# Fitting a Nanobody to a Helical Face of a Cytochrome c Domain Protein

## The Target and Its Site

The target is a bacterial cytochrome c domain-containing protein, and the sequence modelled here may be only one domain of it. Cytochrome c domains typically hold a haem group and take part in electron transfer.

Target sequence: MKKTAIAVIALTLFAAAGTSLRAGEAAKSAAELEKEKAMKEPFANDLGPDKLDVSAYPKEAQEGYKALQAKCTVCHTASRPLNSQFVEADGKDAGARDANAAKMMKEDADYAKSKFVWQLEGGIWQRYVKRMMNKPGCTVTKDDGKKIWTFLAHDSRARKTGANKASWKAHREKLLADFKAKFPKRYEELYAEKH

The binder is a nanobody, a single antibody domain that meets its target mainly through three loops, CDR1, CDR2 and CDR3.

Starting nanobody: QVQLQESGGGLVQAGGSLRLSCAASGNINSNYFVGWYRQAPGKEREFVAGIISEFTVYADSVKGRFTISRDNAKNTVYLQMNSLKPEDTAVYYCAAFNFTTLNNYWGQGTQVTVSS

A model of the two together, with the target as the first chain:
Amino acid sequence: MKKTAIAVIALTLFAAAGTSLRAGEAAKSAAELEKEKAMKEPFANDLGPDKLDVSAYPKEAQEGYKALQAKCTVCHTASRPLNSQFVEADGKDAGARDANAAKMMKEDADYAKSKFVWQLEGGIWQRYVKRMMNKPGCTVTKDDGKKIWTFLAHDSRARKTGANKASWKAHREKLLADFKAKFPKRYEELYAEKH
Amino acid sequence: QVQLQESGGGLVQAGGSLRLSCAASGNINSNYFVGWYRQAPGKEREFVAGIISEFTVYADSVKGRFTISRDNAKNTVYLQMNSLKPEDTAVYYCAAFNFTTLNNYWGQGTQVTVSS
């Protein structure tokens, strides 16, 4: 079920293909095909800003932002992760993050019921970064990956929850409305509720 | 740098109406989220209504009674409050948030008092 803009990095399956590219340039062609597929399958996220002023963030998060801008845009724009509904709860390990995610949804039902505005999980950005690192043509090192994860997780809490809950809700809902107007068929695939 | 000035607060009887204005200086064009928040005595500040470009959002407690709107020529955001109830009594604050610079700006607030 592809209801999320996880960018299910999806391993964008070559639907027609089952067939591999024949040429001896397969690795290069695979990376180019991945980018072409990503750009042909837009998400509401893509309509949002592609830059942030992160000067007030912790230093490691600032480093992660720079790495994201330099290395993660091979397959899609920075708008895609920066405007995602993903929120990663805080915690010193996976169990603590999962527990904190559950606590947040218990204390504020909006986080549980507005899945296209907030998708709150303890490991959602960690999994995103791992999938991104496995894409053809990705140059993100393990150390870069940790910094990118640090940035994405911190940013998702800072901009999307707490005092910024209402502004984030308005932002996401505007992106979804604009996306519905621009790409109605794709909107139905990704964001319409099924009955 | 943005400065916000609220006006239009006052005393009104239950069932009445008020219109709040938030006049802005500086660059609060269509890329800002502009929101109304309120704080009643002894309570935490809560969101009321917001606007970005032409898109509007409302707290559940005010849907159908309050309307937010923007006049770009006057660089001003309005909150039309109808069917006012005593529980709407609060200091109302205007705030502006830029999604790329992450700056927040707040006005000084305007008192709304709804008597029964």

Residues are numbered sequentially along each chain, not by an antibody scheme. The structures and the effects on binding are all computed, read from a structure prediction model's assessment of the interface, and none is measured.

The starting nanobody sits mostly against target helices. Its Phe33 (CDR1) lies against target Ala166, Ser167 and Ala170, while Ile52, Phe55 and Val57 (CDR2) cover the stretch from Ala170 to Ala177. In CDR3, Phe97 and Phe99 meet Ser167, and Phe99 also reaches His171. Further along CDR3, Thr100 and Leu102 extend the contact to Pro49, Asp53, Tyr57 and Arg159. The surface is thus mixed: small alanines, a few charged side chains, and a loop edge. Each candidate below changes one or two binder residues in the working design, the best found so far.

## CDR1 and Its Neighbouring Loops

The first candidate combines two mutations, Phe33Tyr in CDR1 and Phe55Tyr in CDR2. The effect of the pair on predicted binding, judged against the working design, is a large reduction, so the starting nanobody stays in place. Before the change, Phe33 rests on target Ala166, Ser167 and Ala170, and Phe55 on Glu173, Lys174 and Ala177. Afterwards the model does not place either tyrosine reliably. Each mutation adds a polar hydroxyl to a ring, which may suit the alanine-lined parts of this surface poorly, but the pair cannot show which one matters.

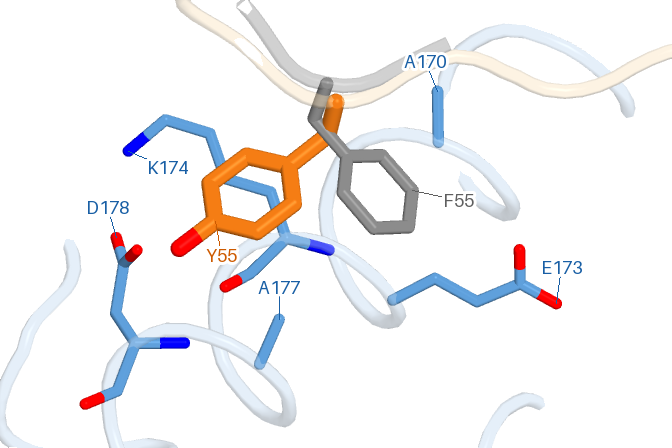
Phe55Tyr, laid onto the earlier design's pose, near target Glu173, Lys174 and Ala177, with the old side chain in gray, the new one in orange and the target's residues in blue. Here and below, any dashes link polar atoms that lie close in one sampled model; the text counts only contacts that most of the models share.

The next candidate carries Phe33Gln in CDR1 and Thr100Ile in CDR3. The Phe33Gln and Thr100Ile variant, modelled in complex with the target, is seemingly a much weaker binder, and it is set aside. Phe33 has the same helix contacts as before; Thr100 touches target Pro49 and pairs with Asp53 through a backbone-to-backbone hydrogen bond. Neither replacement has a trustworthy modelled position. Glutamine is polar and lacks the ring, a likely handicap beside alanines, though the share owed to Thr100Ile is unknown.

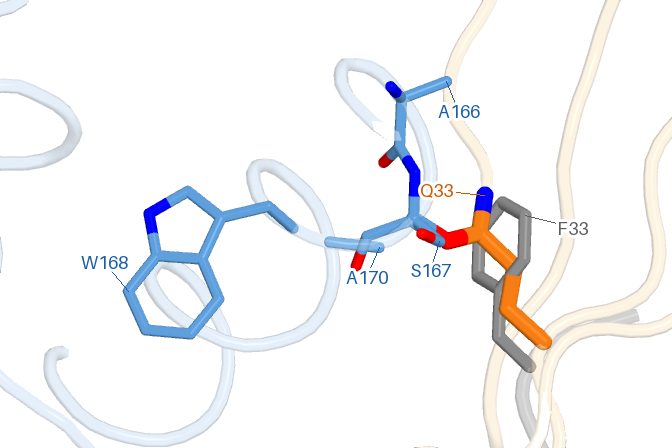
Phe33Gln near target Ala166, Ser167 and Ala170.

Phe33Ile now joins the same Thr100Ile. In terms of predicted binding, the pair is a large step backward from the working design, which is kept. The contacts at stake are again those of Phe33 with the helix and of Thr100 with Pro49 and Asp53, and again the new side chains cannot be located with confidence. Isoleucine is greasy, so polarity cannot be the complaint at position 33 here; the lost aromatic ring may be, if that mutation is responsible.

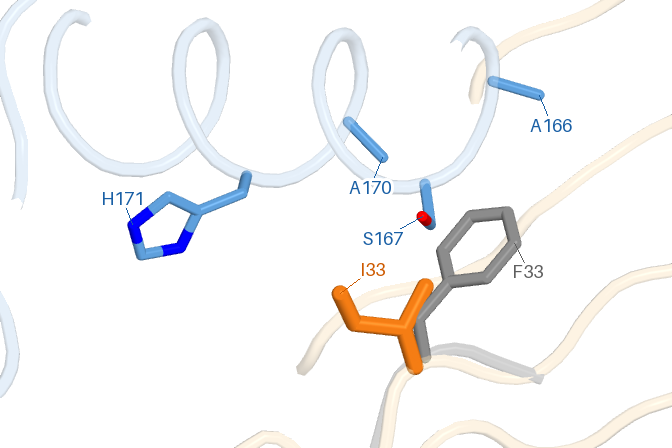
Phe33Ile, laid onto the earlier design's pose, near target Ala166, Ser167 and Ala170.

Attention shifts to CDR3 alone, with Thr100Gly and Leu102Tyr together. The effect of this pair on predicted binding, judged against the working design, is a large reduction, and nothing is carried forward. Leu102 normally lies against target Tyr57 and Arg159, next to the contacts of Thr100 with Pro49 and Asp53. The model gives no dependable placement for either new residue. Glycine has no side chain to offer Pro49, which may contribute, but the two mutations remain entangled.

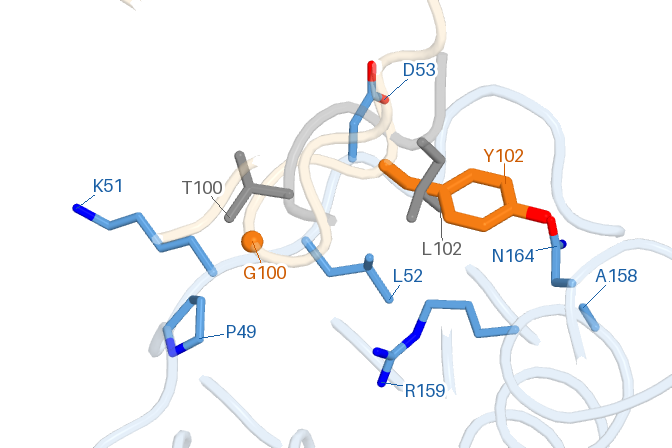
Leu102Tyr and Thr100Gly near target Pro49, Asp53 and Arg159.

Phe33Ile returns, this time with Phe55Asp in CDR2. The Phe33Ile and Phe55Asp variant, modelled in complex with the target, is seemingly a much weaker binder, so the working design is unchanged. Phe55 starts out against target Glu173, Lys174 and Ala177, and the aspartate replacing it has no reliable modelled position. Its negative charge could attract Lys174 but would repel Glu173, so charge offers no clear advantage here. How much either mutation costs is not resolved.

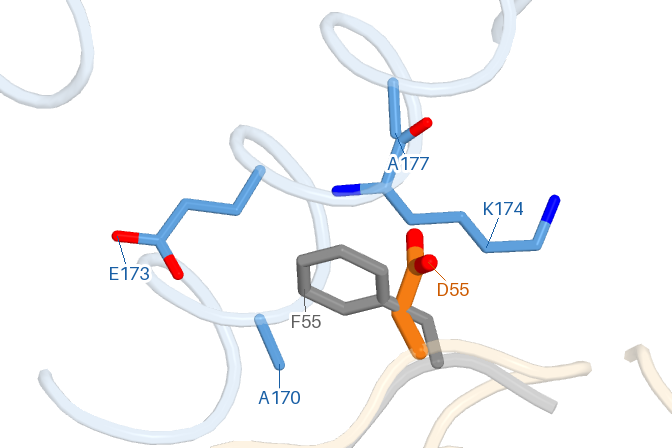
Phe55Asp, laid onto the earlier design's pose, near target Glu173, Lys174 and Ala177.

## CDR3 and CDR1 around Ser167

A single mutation, Phe99Ala, tests CDR3. In terms of predicted binding, Phe99Ala is a step backward from the working design, a plain loss, and it is not kept. Phe99 rests on target Ser167 and His171, whereas the alanine's position is uncertain in the model. Alanine is much smaller, so the likeliest reason is that it leaves too little side chain to cover this spot.

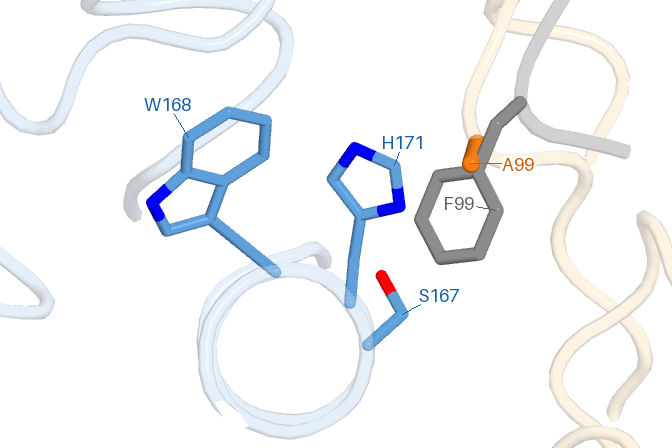
Phe99Ala near target Ser167 and His171.

Phe33Asn is tried by itself in CDR1. The effect of Phe33Asn on predicted binding, judged against the working design, is a large reduction, and Phe33 is retained. No partner mutation clouds this result. The ring's contacts with target Ala166, Ser167 and Ala170 give way to a residue the model cannot place with confidence. Asparagine is smaller and polar, probably a poor exchange for a greasy ring here.

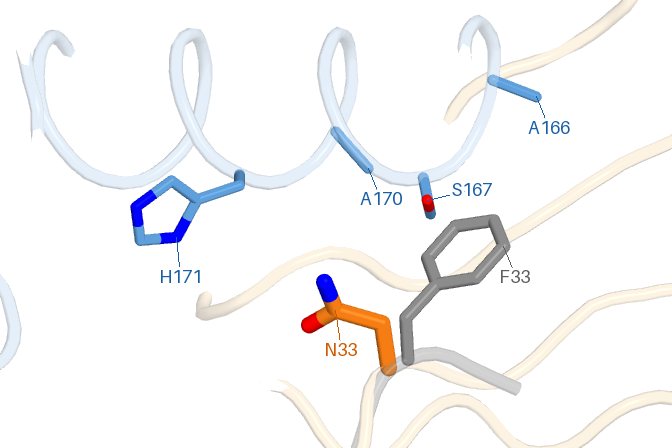
Phe33Asn, laid onto the earlier design's pose, near target Ala166, Ser167 and Ala170.

Phe97Tyr, also a lone mutation, alters CDR3. The Phe97Tyr variant, modelled in complex with the target, is seemingly a much stronger binder, and it becomes the working design. Phe97 touches only target Ser167; Tyr97 keeps that contact and adds Asn164. Tyrosine retains the aromatic ring while adding a polar hydroxyl, which plausibly suits two polar neighbours.

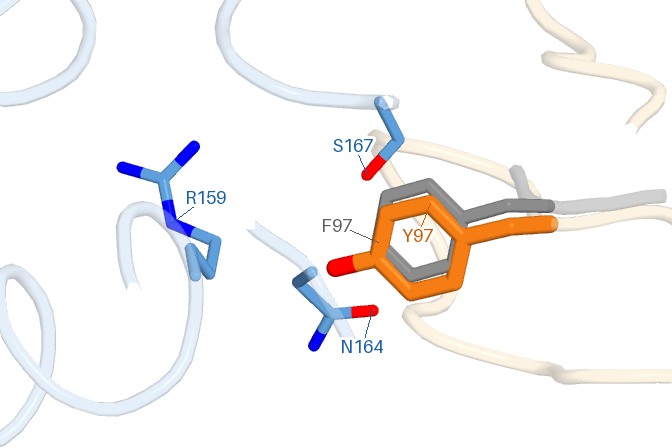
Phe97Tyr near target Asn164 and Ser167.

With Tyr97 in place, Phe99Thr revisits the neighbouring CDR3 position. In terms of predicted binding, Phe99Thr is a large step backward from the working design, so Phe99 remains. Its contacts with target Ser167 and His171 are replaced by a threonine of uncertain placement. Like alanine, threonine is far smaller than phenylalanine, and lost bulk is again the simplest inference.

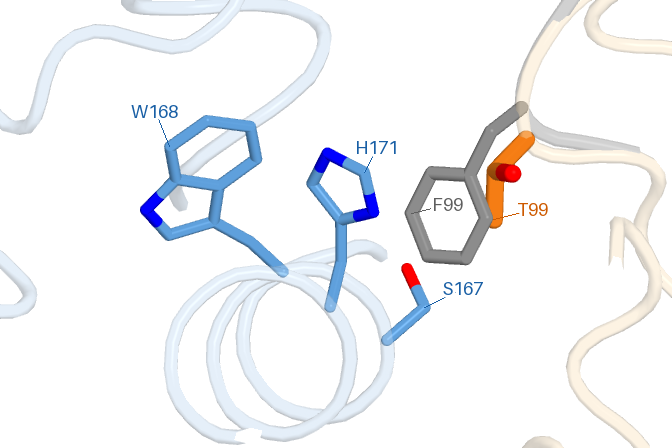
Phe99Thr near target Ser167 and His171.

## CDR2 and CDR1 along Ala170

Ile52Leu makes a subtle change in CDR2, swapping one greasy side chain for another of equal size but different branching. The effect of Ile52Leu on predicted binding, judged against the working design, is a large improvement, and the mutation is carried forward. Ile52 lies against target Ala170 and Lys174; Leu52 keeps both and also reaches His171. The different shape of leucine may account for the extra contact.

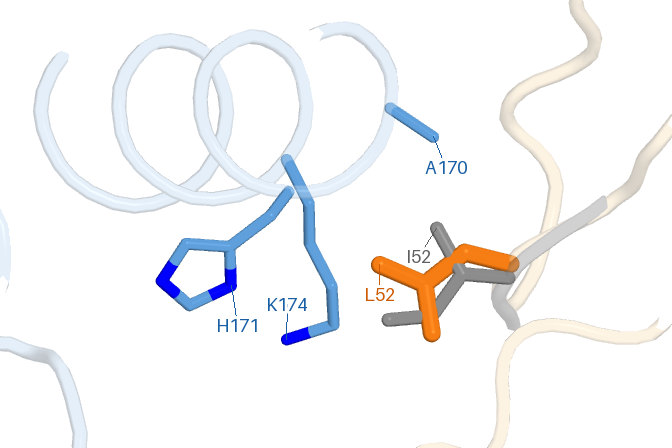
Ile52Leu near target Ala170, His171 and Lys174.

Phe33Ile is now tested without a partner. The Phe33Ile variant, modelled in complex with the target, is seemingly a much weaker binder, and the working design keeps Phe33. The isoleucine has no firm modelled position against target Ala166, Ser167 and Ala170. Since it is greasy but not aromatic, the result suggests that hydrophobic character alone is not enough at this position.

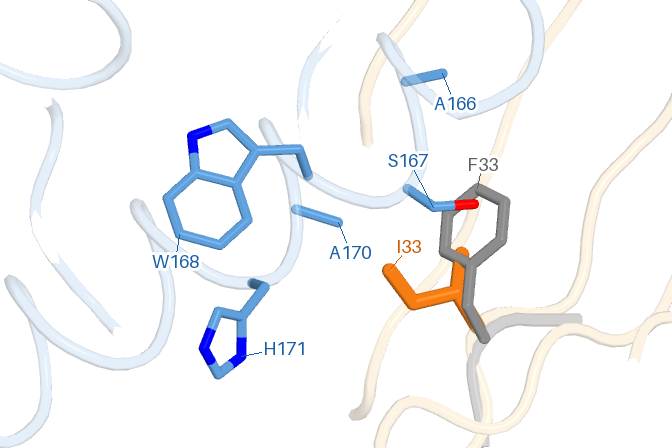
Phe33Ile near target Ala166, Ser167 and Ala170.

## The CDR3 Loop and the CDR2 Edge

Leu102Gly strips the side chain from a CDR3 position. In terms of predicted binding, Leu102Gly is a large step backward from the working design, and Leu102 is restored. The leucine covers target Tyr57 and Arg159; the glycine keeps no lasting contact with the target. The loss of a greasy side chain is the probable cause.

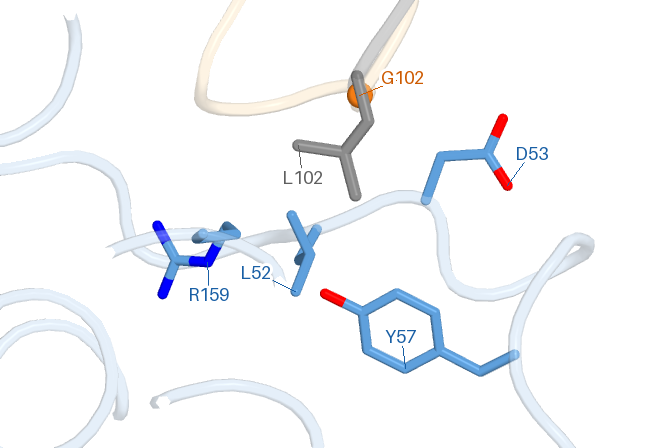
Leu102Gly near target Tyr57 and Arg159.

Tyr97Phe reverses the earlier change in CDR3. The effect of Tyr97Phe on predicted binding, judged against the working design, is a large reduction, so Tyr97 stays. The contacts do not explain this: in this comparison Tyr97 meets target Ser167, while Phe97 meets both Asn164 and Ser167. The hydroxyl is the only chemical difference, so it presumably helps in a way that a tally of neighbours misses.

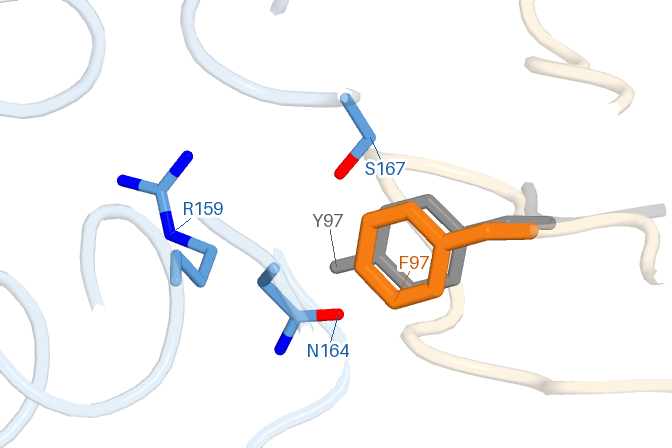
Tyr97Phe near target Asn164 and Ser167.

Two greasy replacements come together next, Phe55Ile in CDR2 and Phe99Leu in CDR3. The Phe55Ile and Phe99Leu variant, modelled in complex with the target, is seemingly a stronger binder, a plain gain, and both mutations enter the working design. Ile55 keeps target Glu173 and Lys174 but exchanges Ala177 for Ala170. Leu99 keeps His171 and gives up Ser167. Both positions evidently accept a non-aromatic greasy side chain in this combination, but which mutation brings the gain is unknown.

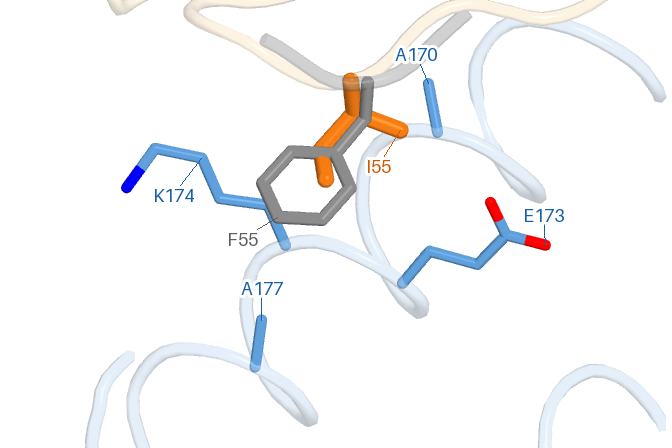
Phe55Ile near target Ala170, Glu173, Lys174 and Ala177.

Tyr97Ser and Leu102Tyr are then combined in CDR3. In terms of predicted binding, the pair is a large step backward from the working design, and neither is kept. Ser97 loses Tyr97's contacts with target Asn164 and Ser167, and Tyr102 keeps Arg159 but not Tyr57. Serine is polar but small, so it may simply be too short to replace tyrosine; the cost of Leu102Tyr is not separated.

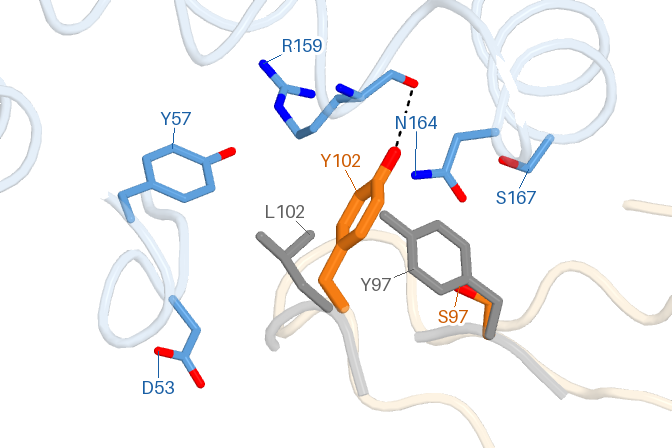
Leu102Tyr and Tyr97Ser near target Tyr57, Arg159, Asn164 and Ser167.

Leu102Tyr appears again, now with Leu99Phe, which restores the original residue at position 99. The effect of this pair on predicted binding, judged against the working design, is a large reduction, and Leu99 and Leu102 remain. Yet the contacts look richer. Phe99 regains target Ser167 beside His171, and Tyr102 touches Tyr57, Ala158 and Arg159, with hydrogen bonds to Tyr57 and to the backbone of Arg159. Elsewhere, Tyr97 loses Asn164. The contacts gained do not account for the predicted loss, and the two mutations cannot be judged apart.

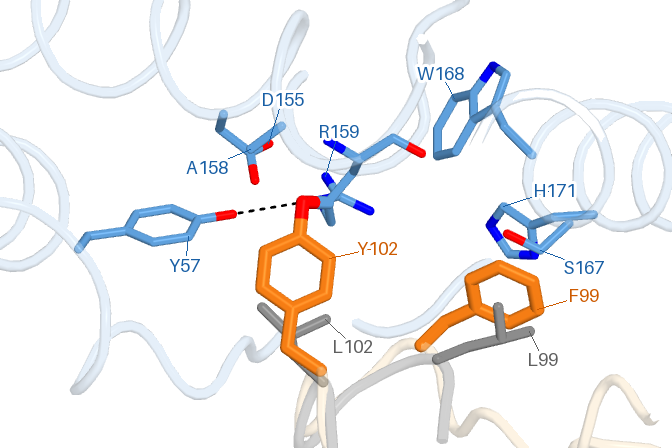
Leu102Tyr and Leu99Phe near target Tyr57, Ala158, Arg159, Ser167 and His171.

## The Final Design

The overall best is the working design that carries Ile52Leu, Phe55Ile, Phe97Tyr and Phe99Leu. It is predicted to bind far better than the starting nanobody, and its modelled interface is confident.

Final nanobody: QVQLQESGGGLVQAGGSLRLSCAASGNINSNYFVGWYRQAPGKEREFVAGILSEITVYADSVKGRFTISRDNAKNTVYLQMNSLKPEDTAVYYCAAYNLTTLNNYWGQGTQVTVSS

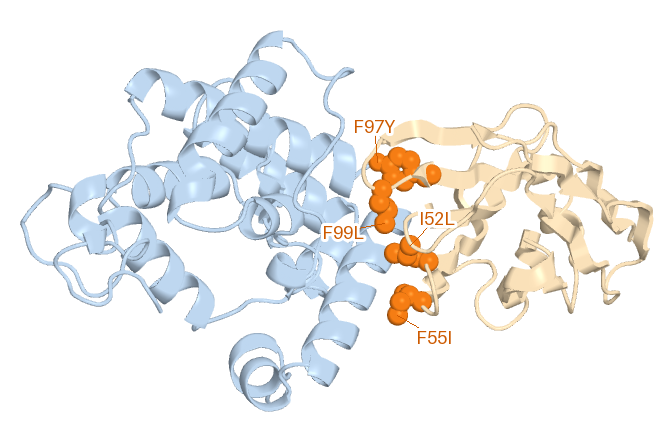
The whole final complex, with the target in pale blue, the binder in pale orange and the side chains that differ from the start shown as orange spheres.

## What This Target Wants from a Binder

The predictions favor a greasy core against the target's helices, with a polar touch at one point. At position 33, phenylalanine is the clearest requirement: isoleucine and asparagine each fail alone, and tyrosine and glutamine fail in company. An aromatic ring without added polarity is the safest choice beside target Ala166, Ser167 and Ala170.

In CDR2, leucine at position 52 is favored over isoleucine against Ala170, His171 and Lys174. Position 55 accepts isoleucine in a successful pair, while tyrosine and aspartate appear only in failed pairs, so the case against them is suggestive. Nearby, binder Glu54 sits close to target Asp178, a like-charge pairing that remains untested.

In CDR3, position 97 favors tyrosine, whose ring and hydroxyl together outperform phenylalanine in both direct comparisons. Position 99 needs greasy bulk near His171: alanine and threonine fail alone, while leucine succeeds alongside Phe55Ile. Position 102 favors leucine against Tyr57 and Arg159. Glycine fails there alone, and tyrosine fails in every pair tried, even when it gains hydrogen bonds. Thr100, which meets Pro49 and Asp53, is best left alone for now, because its replacements were never tested separately.

The broader lesson is to preserve well-fitted greasy side chains, avoid shrinking them, and add polarity only where the predictions support it. A longer list of contacts is not, by itself, evidence of a better binder.